Client: The target is MEKHLA domain-containing protein, with this sequence: MTPFPDPSNDFLCDHARLLRMSYRSLTGRDLLDPALDDREAARQLFEAPFAVLSHNADPDPILTYGNRRVLDLFELDWAQLTRMPSRLTAEAPDREERARLLAQVTAHGFIDDYSGVRVSSRGRRFRIERAVVWNLIDREGRHLGQAATFSRWRPLV

The starting minibinder is: MSYKQKVEFFMKFMSEDDAKKLKKFLKSGPKTEKEVEELLKELGFTDKKAIEILKEVILKYFKEQQ

This is the structural model for those sequences.
């Protein structure tokens, strides 16, 4: 079980580097100031005012990371998050939305300007807006999972 | 990612039956743009933009294999 990010584990800096490097490689943009060293970047990522989360590449993916914003929005503690199937955090997109997401991520490794409905562990629904979804790819090009980031969301009734 | 890797990624997100159809299609040799589009419709894609994007990936896959 992956530990809670804190100073004793460098805020999971190896995973944070995977998130940041994959994001830059695919989108050409940076999640954080690229001049930051790995440990400080990981700390800032965990404490960022925007949401970042990821899941593994299993057939039924499990969440592998969520920063503090994600823990708050999805009403999860760390133990719950690291056991949470990714499919339980979202309402299924309609057929056309799923097709467009799959096409974009297949072709480019990411999609930006993505919107969808997320669900907290307590059943609270909210729409994320202008999100970026990107593949997590190691140095050998192997697919390790996916990540998403967003800074805008709105509660739904 | 190579176009082979992109197609392998794509297959992870479809049913086993649909993935087998795509694999068989790819093994039978290079295809025309129209044939690729017809396969994608058979796999259940109806969104025009998604079809155009995926069609380009598959056509470039065939070029990469040459």
């Amino acid at each position: 079980m992956t530990p809670f990010p804190d100073p004793s584990n460098d805020f999971l800096c190896d995973h944070a580097r995977l998130l940041r490097m994959s994001y830059r490689s695919l989108t050409g943009r940076d999640l954080l100031d690229p001049a930051l060293d790995d440990r400080e970047a990981a700390r800032q990522l965990f404490e960022a005012p925007f949401a970042v989360l990821s899941h593994n590449a299993d057939p039924d993916p499990i969440l592998t990371y969520g920063n503090r914003r994600v823990l708050d929005l999805f009403e999860l503690d760390w133990a719950q998050l690291t056991r949470m199937p990714s499919r339980l955090t979202a309402e299924a997109p309609d057929r056309e939305e799923r097709a467009r997401l799959l096409a974009q991520v297949t072709a480019h490794g990411f999609i930006d300007d993505y919107s969808g409905v997320r669900v907290s562990s307590r059943g609270r629904r909210f729409r994320i807006e202008r999100a970026v979804v990107w593949n997590l790819i190691d140095r050998e090009g192997r697919h390790l999972g996916q990540a998403a980031t967003f800074s805008r969301w709105r509660p739904l009734v | 990612m190579s176009y082979k890797q992109k197609v392998e990624f794509f297959m992870k997100f479809m049913s086993e039956d649909d993935a087998k159809k795509l694999k068989k299609f790819l093994k039978s040799g290079p295809k025309t743009e129209k044939e690729v589009e017809e396969l994608l419709k058979e796999l259940g894609f109806t969104d025009k933009k998604a079809i155009e994007i995926l069609k380009e990936v598959i056509l470039k896959y065939f070029k990469e294999q040459q």

Consultant: The structures and outcomes are all computed rather than measured, with each effect judged by scoring a predicted interface.

Client: What does D47→Y do? Binder D47 sits in a loop and forms a salt bridge with target R100, close to the like charge of target E96.

Consultant: The mutant is far inferior by the score, and no reliable bound structure emerges. Giving up the charge pairing with R100 probably costs more than easing the repulsion from E96 gains.

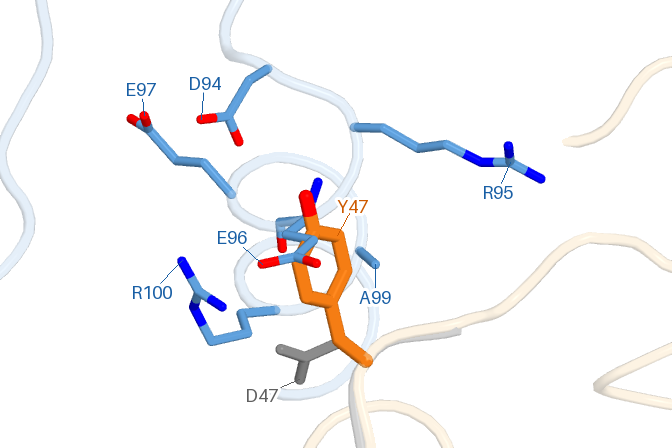
D47→Y overlaid on the earlier pose near target E96 and R100, with the old side chain gray, the new one orange and target residues blue. Each close-up shows one of several predicted models, with close polar atoms joined by dashes; the text follows the consensus of the predictions, so the two can differ.

Client: And K24→S + I53→L? K24, in the binder's helix 2, has no consistent target contact, while I53 in helix 4 rests against target A103 and Q104.

Consultant: This pair scores as superior, so both edits enter the best design so far. L53 keeps those contacts and adds target A107 and H108, though binder A50 eases off target A99. S24 stays out of the interface. Leucine, branching farther from the backbone, may fit the target helix better, but neither edit is tested alone.

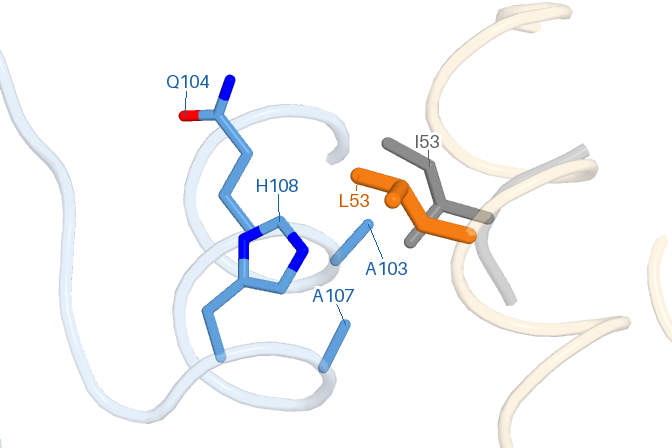
I53→L beside target A103, Q104, A107 and H108.

Client: What about Q5→N + A50→R? Q5 in helix 1 hydrogen-bonds to the backbone of target E140 and touches G141. A50 in helix 4 grazes target A99, R100 and A103.

Consultant: The score puts it far below the best design so far, with no dependable pose. Arginine may crowd the target helix and repel R100, or the shorter asparagine may fall short of E140.

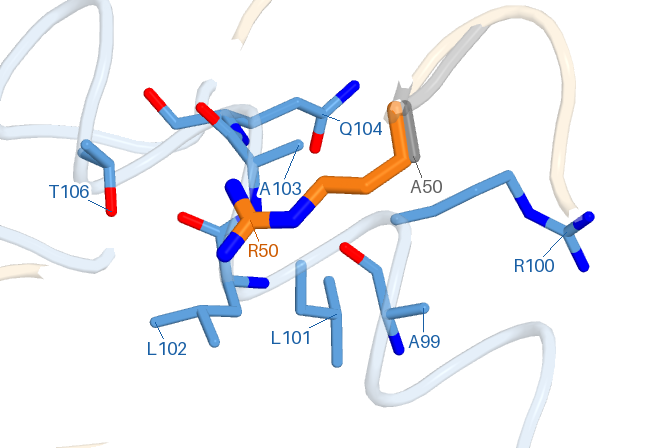
A50→R overlaid on the earlier pose near target A99, R100 and A103.

Client: Suppose the only edit is A50→Y, at that same lightly touching alanine?

Consultant: That is far inferior, and the binder's placement is uncertain. Both large replacements tried here accompany a steep drop, suggesting little room between the two helices.

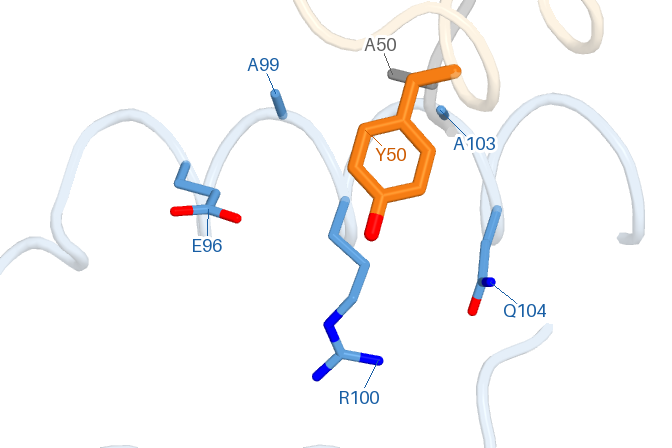
A50→Y near target A99, R100 and A103.

Client: How does K6→L + F9→L fare? In helix 1, K6 hydrogen-bonds to the backbone of target A107, and F9 nestles against target V105, T106, N135 and H143.

Consultant: It scores as greatly inferior, without a trustworthy complex. Leucine cannot make the lysine's side-chain hydrogen bond and offers less surface than phenylalanine. Either loss could be responsible.

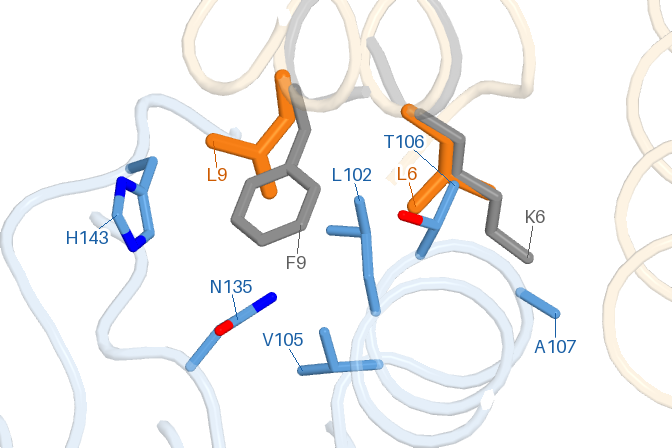
K6→L + F9→L overlaid on the earlier pose near target V105, T106, A107, N135 and H143.

Client: What if F9→W puts a larger ring against those same four target residues?

Consultant: The mutant is inferior by a wide margin, and the prediction settles on no convincing arrangement. Tryptophan is still aromatic, so the site seems to be selective about size and shape.

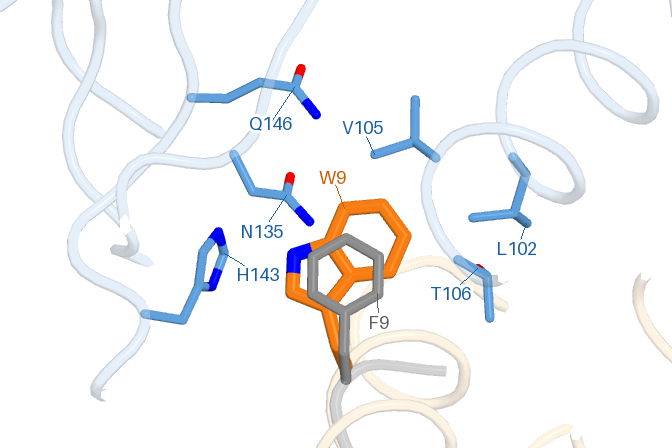
F9→W among target V105, T106, N135 and H143.

Client: And F10→L? This helix 1 phenylalanine lies against target L102 and T106.

Consultant: By the score it is superior, and L10 joins S24 and L53 in the best design so far. L10 touches only L102, and binder F13 gains a backbone hydrogen bond to target R98. Meanwhile binder M1 leaves target I137, and binder L53 leaves target A103. A smaller hydrophobic side chain may let helix 1 settle more comfortably, even with some contacts lost.

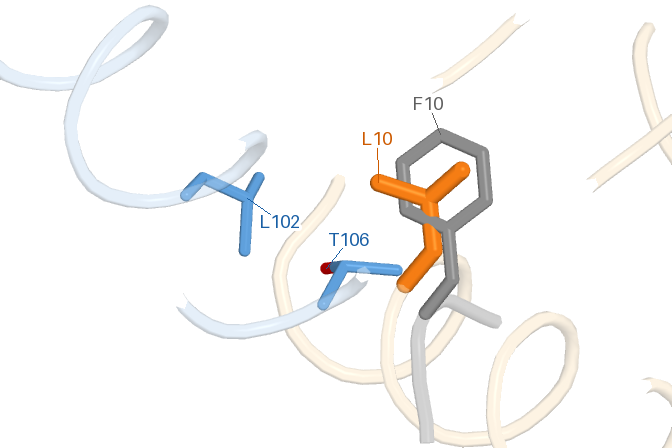
F10→L beside target L102 and T106.

Client: What happens with Q5→M, where glutamine bonds to the backbone of target E140 and touches G141?

Consultant: The score is about level, so Q5 stays. Methionine rests against E140 and G141 without the hydrogen bond, and binder L53 trades target H108 for A103. Packing by a similarly long side chain apparently makes up for the bond.

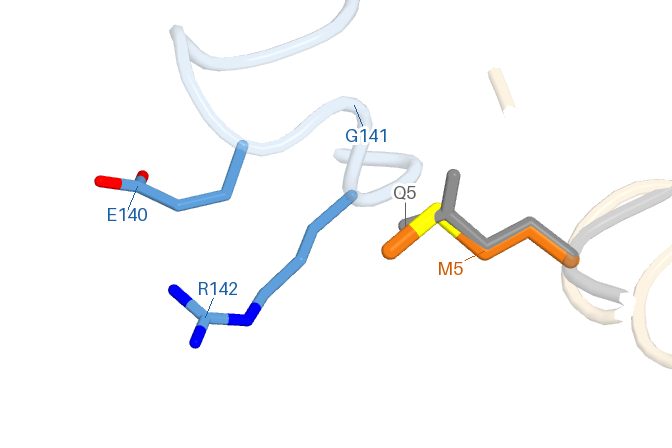
Q5→M beside target E140, G141 and R142.

Client: How about L10→A, trimming the leucine that contacts target L102?

Consultant: That comes out far inferior. A10 touches T106 instead, while binder F45 picks up L102 and binder L53 regains A103. Binder F9 loses T106, and binder Q5 and K12 lose their hydrogen bonds to the backbone of target E140 and A57. Alanine is probably too small to keep helix 1 seated, making leucine a useful intermediate size.

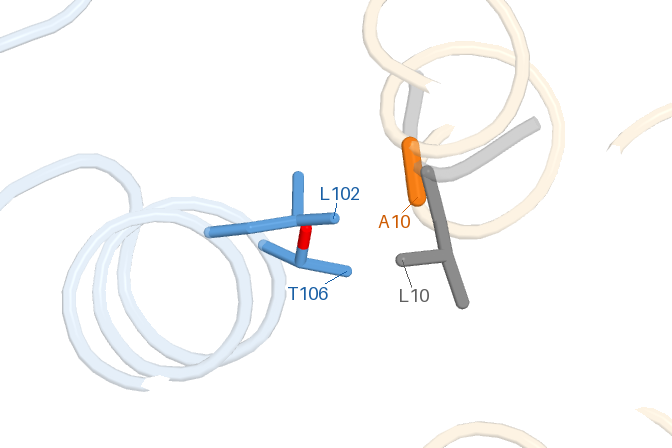
L10→A beside target L102 and T106.

Client: What does F13→Y change? F13 in helix 1 leans on target L102 and has that backbone hydrogen bond to R98.

Consultant: The two designs score much the same, and F13 is kept. Tyrosine preserves both interactions and reaches target H143, while binder M1 meets target G141. The shared ring likely does the useful work, and the added contacts bring no clear benefit.

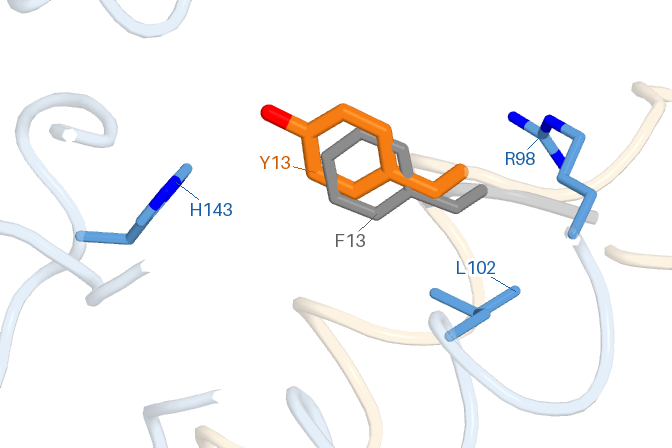
F13→Y near target R98, L102 and H143.

Client: And T46→Y, at a binder loop residue that only brushes target E96?

Consultant: It is neither superior nor inferior to any real degree, so T46 remains. Tyrosine finds no lasting target contact, which suggests the position is peripheral enough to tolerate a ring.

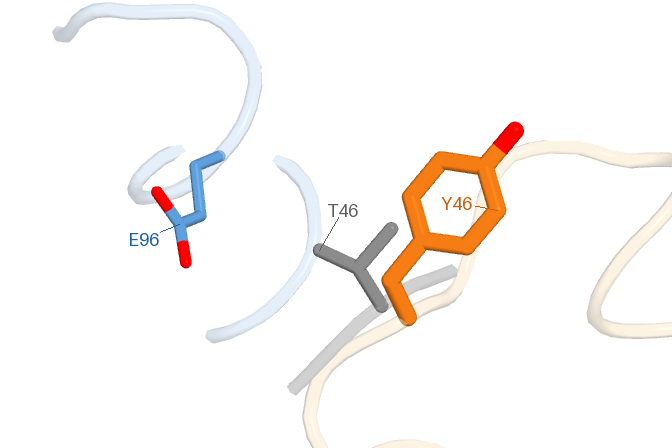
T46→Y near target E96.

Client: Consider V7→L + F9→N. V7 in helix 1 has no regular target partner, and F9 contacts target V105, T106, N135 and H143.

Consultant: The score marks this mutant as much inferior. Neither new residue holds a target contact. Binder L10 slides from L102 to T106, and the hydrogen bonds from binder Q5 and K12 disappear. I suspect the small, polar N9 leaves the ring's site unfilled, though V7→L cannot be excluded.

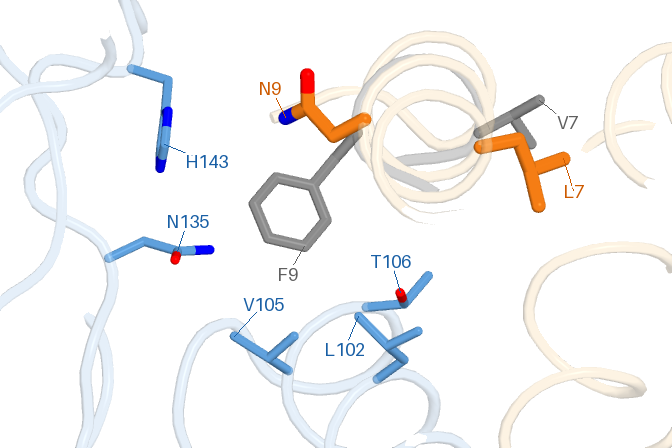
V7→L + F9→N, with target V105, T106, N135 and H143 drawn.

Client: Then what of F9→V alone, a hydrophobic replacement at that site?

Consultant: It is far inferior too. Valine retains only target H143. Binder K12 loses its bond to A57 and binder L53 loses H108. New contacts from binder M1, Q5 and L10, to target I137, G141 and T106 respectively, do not compensate. Hydrophobicity alone seems insufficient without the shape of the phenyl ring.

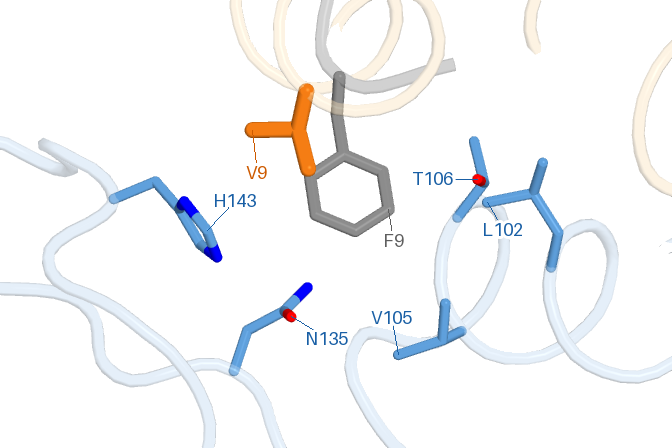
F9→V among target V105, T106, N135 and H143.

Client: How does K12→E + L54→F do? K12 in helix 1 hydrogen-bonds to the backbone of target A57, and L54 in helix 4 presses against target A103 and T106.

Consultant: It is greatly inferior by the score, and no binding mode is predicted with confidence. Glutamate cannot donate lysine's hydrogen bond, and phenylalanine may overfill the space at 54. Their effects cannot be separated here.

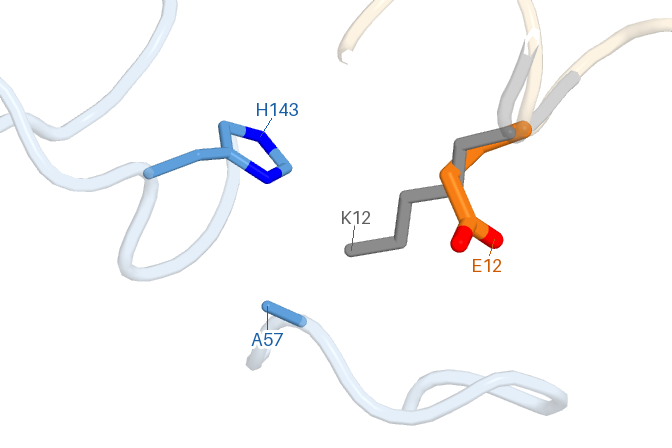
K12→E overlaid on the earlier pose near target A57 and H143.

Client: And L54→A by itself, shortening the side chain that meets target A103 and T106?

Consultant: The result is far inferior, again with an unreliable pose. This single edit shows that the position matters in the predictions. Leucine probably fills the space over the small A103 in a way that a methyl group cannot.

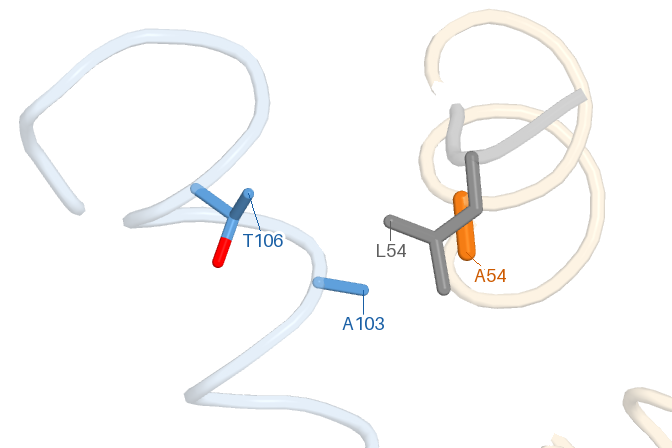
L54→A beside target A103 and T106.

Client: What about L53→V? The leucine currently touches target Q104, A107 and H108.

Consultant: Valine leaves the design much inferior by the score. It contacts A103 and A107 but misses Q104 and H108. Binder D47 also comes off R100, and binder Q5 loses its bond to E140. Reach along the target helix appears to matter, which fits the earlier result with leucine replacing isoleucine.

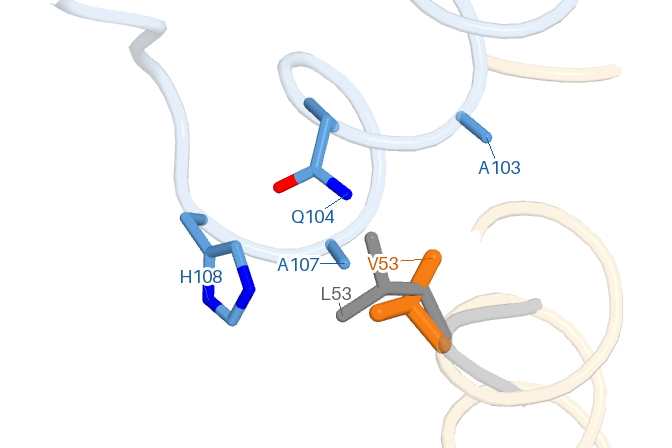
L53→V beside target A103, Q104, A107 and H108.

Client: How does D47→F compare? In the best design so far, D47 lies against target R100, though without the original salt bridge.

Consultant: It scores as far inferior. F47 still touches R100, and binder M1 gains target I137 and G141, so the contacts do not explain the drop. As with tyrosine, the missing negative charge near R100 is a possible cause.

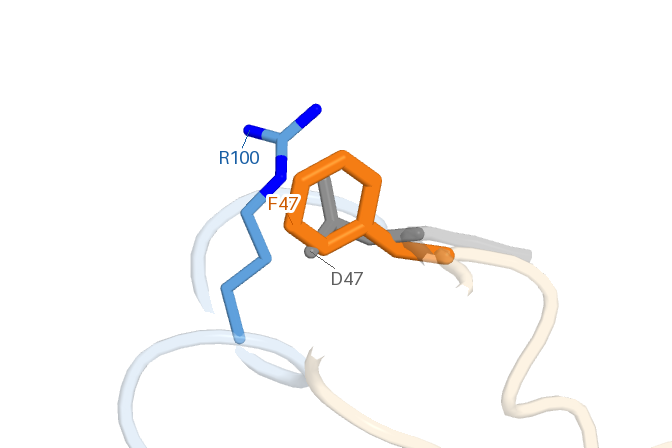
D47→F beside target R100.

Client: And K6→Y + L10→I? K6 bonds to the backbone of target A107, and L10 rests on target L102.

Consultant: This mutant is inferior by a large margin and yields no credible docked structure. Tyrosine may not reproduce lysine's bond, or isoleucine's branch near the backbone may fit poorly against L102. Either or both could account for it.

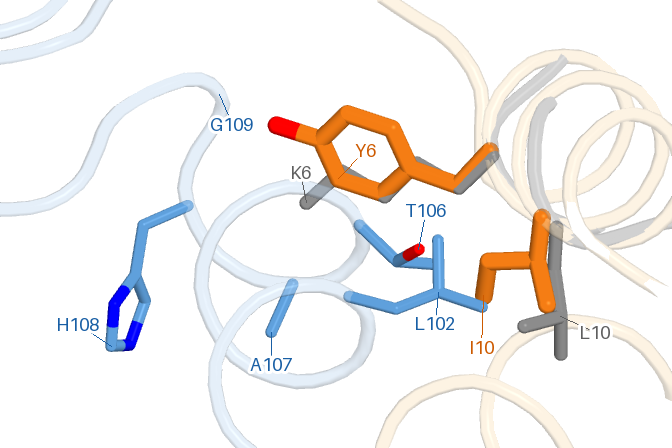
K6→Y + L10→I overlaid on the earlier pose near target L102, T106 and A107.

Client: What comes of K12→A + D47→N? K12 bonds to the backbone of target A57, and D47 contacts target R100.

Consultant: The score is far inferior. Both positions lose their target contacts, while binder M1 picks up target I137. Asparagine is about the size of aspartate, so the result fits a need for charge at 47, but losing K12 could also explain it.

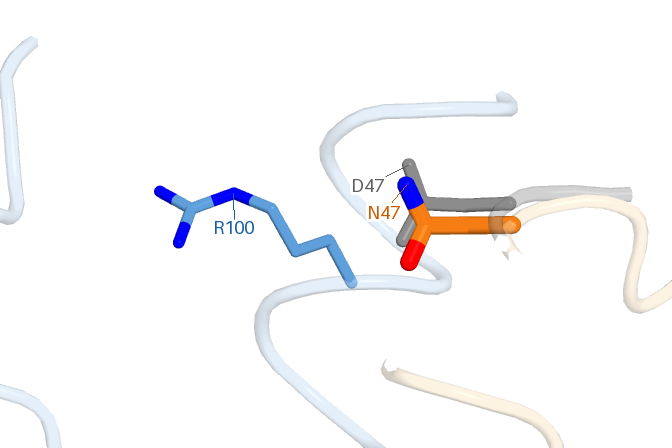
D47→N near target R100.

Client: Which design is best overall?

Consultant: The one carrying F10→L + K24→S + I53→L. It is far superior to the start by the score, and its interface is predicted with confidence. Its sequence is: MSYKQKVEFLMKFMSEDDAKKLKSFLKSGPKTEKEVEELLKELGFTDKKAIELLKEVILKYFKEQQ

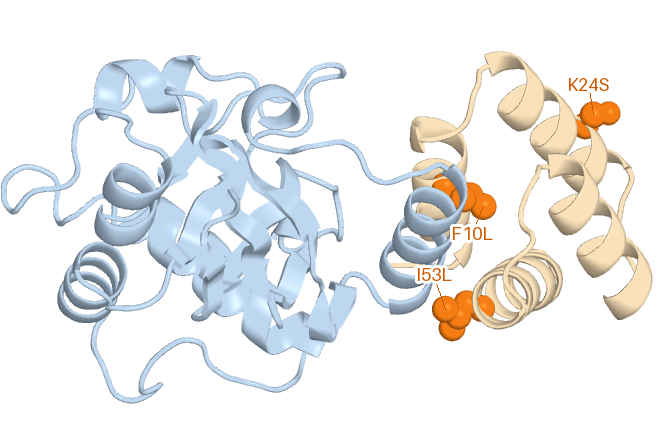
The final complex, with the target pale blue, the binder pale orange and the side chains that differ from the start as orange spheres.

Client: So what does this target want from a binder?

Consultant: The predictions favor well-fitted hydrophobic side chains from binder helices 1 and 4 along the target helix spanning R98 to H108. On helix 1, they favor phenylalanine at 9, against target V105, T106, N135 and H143, and leucine at 10, against L102. Position 13 accepts phenylalanine or tyrosine. On helix 4, they favor leucine at 53, reaching target Q104, A107 and H108, leucine at 54, over A103 and T106, and a small alanine at 50. Binder V57 and F45 also touch target A107 and A99, but are untested.

Around that core, the predictions favor aspartate at 47 near target R100. Binder K6 and K12, which bond to the backbone of target A107 and A57, seem worth keeping, although they change only in paired edits. Position 5 tolerates methionine as well as glutamine, and 46 tolerates tyrosine.

The edits to avoid, going by these predictions, are enlarging or shrinking the ring at 9, shortening the leucines at 10, 53 or 54, adding bulk at 50 and removing the charge at 47.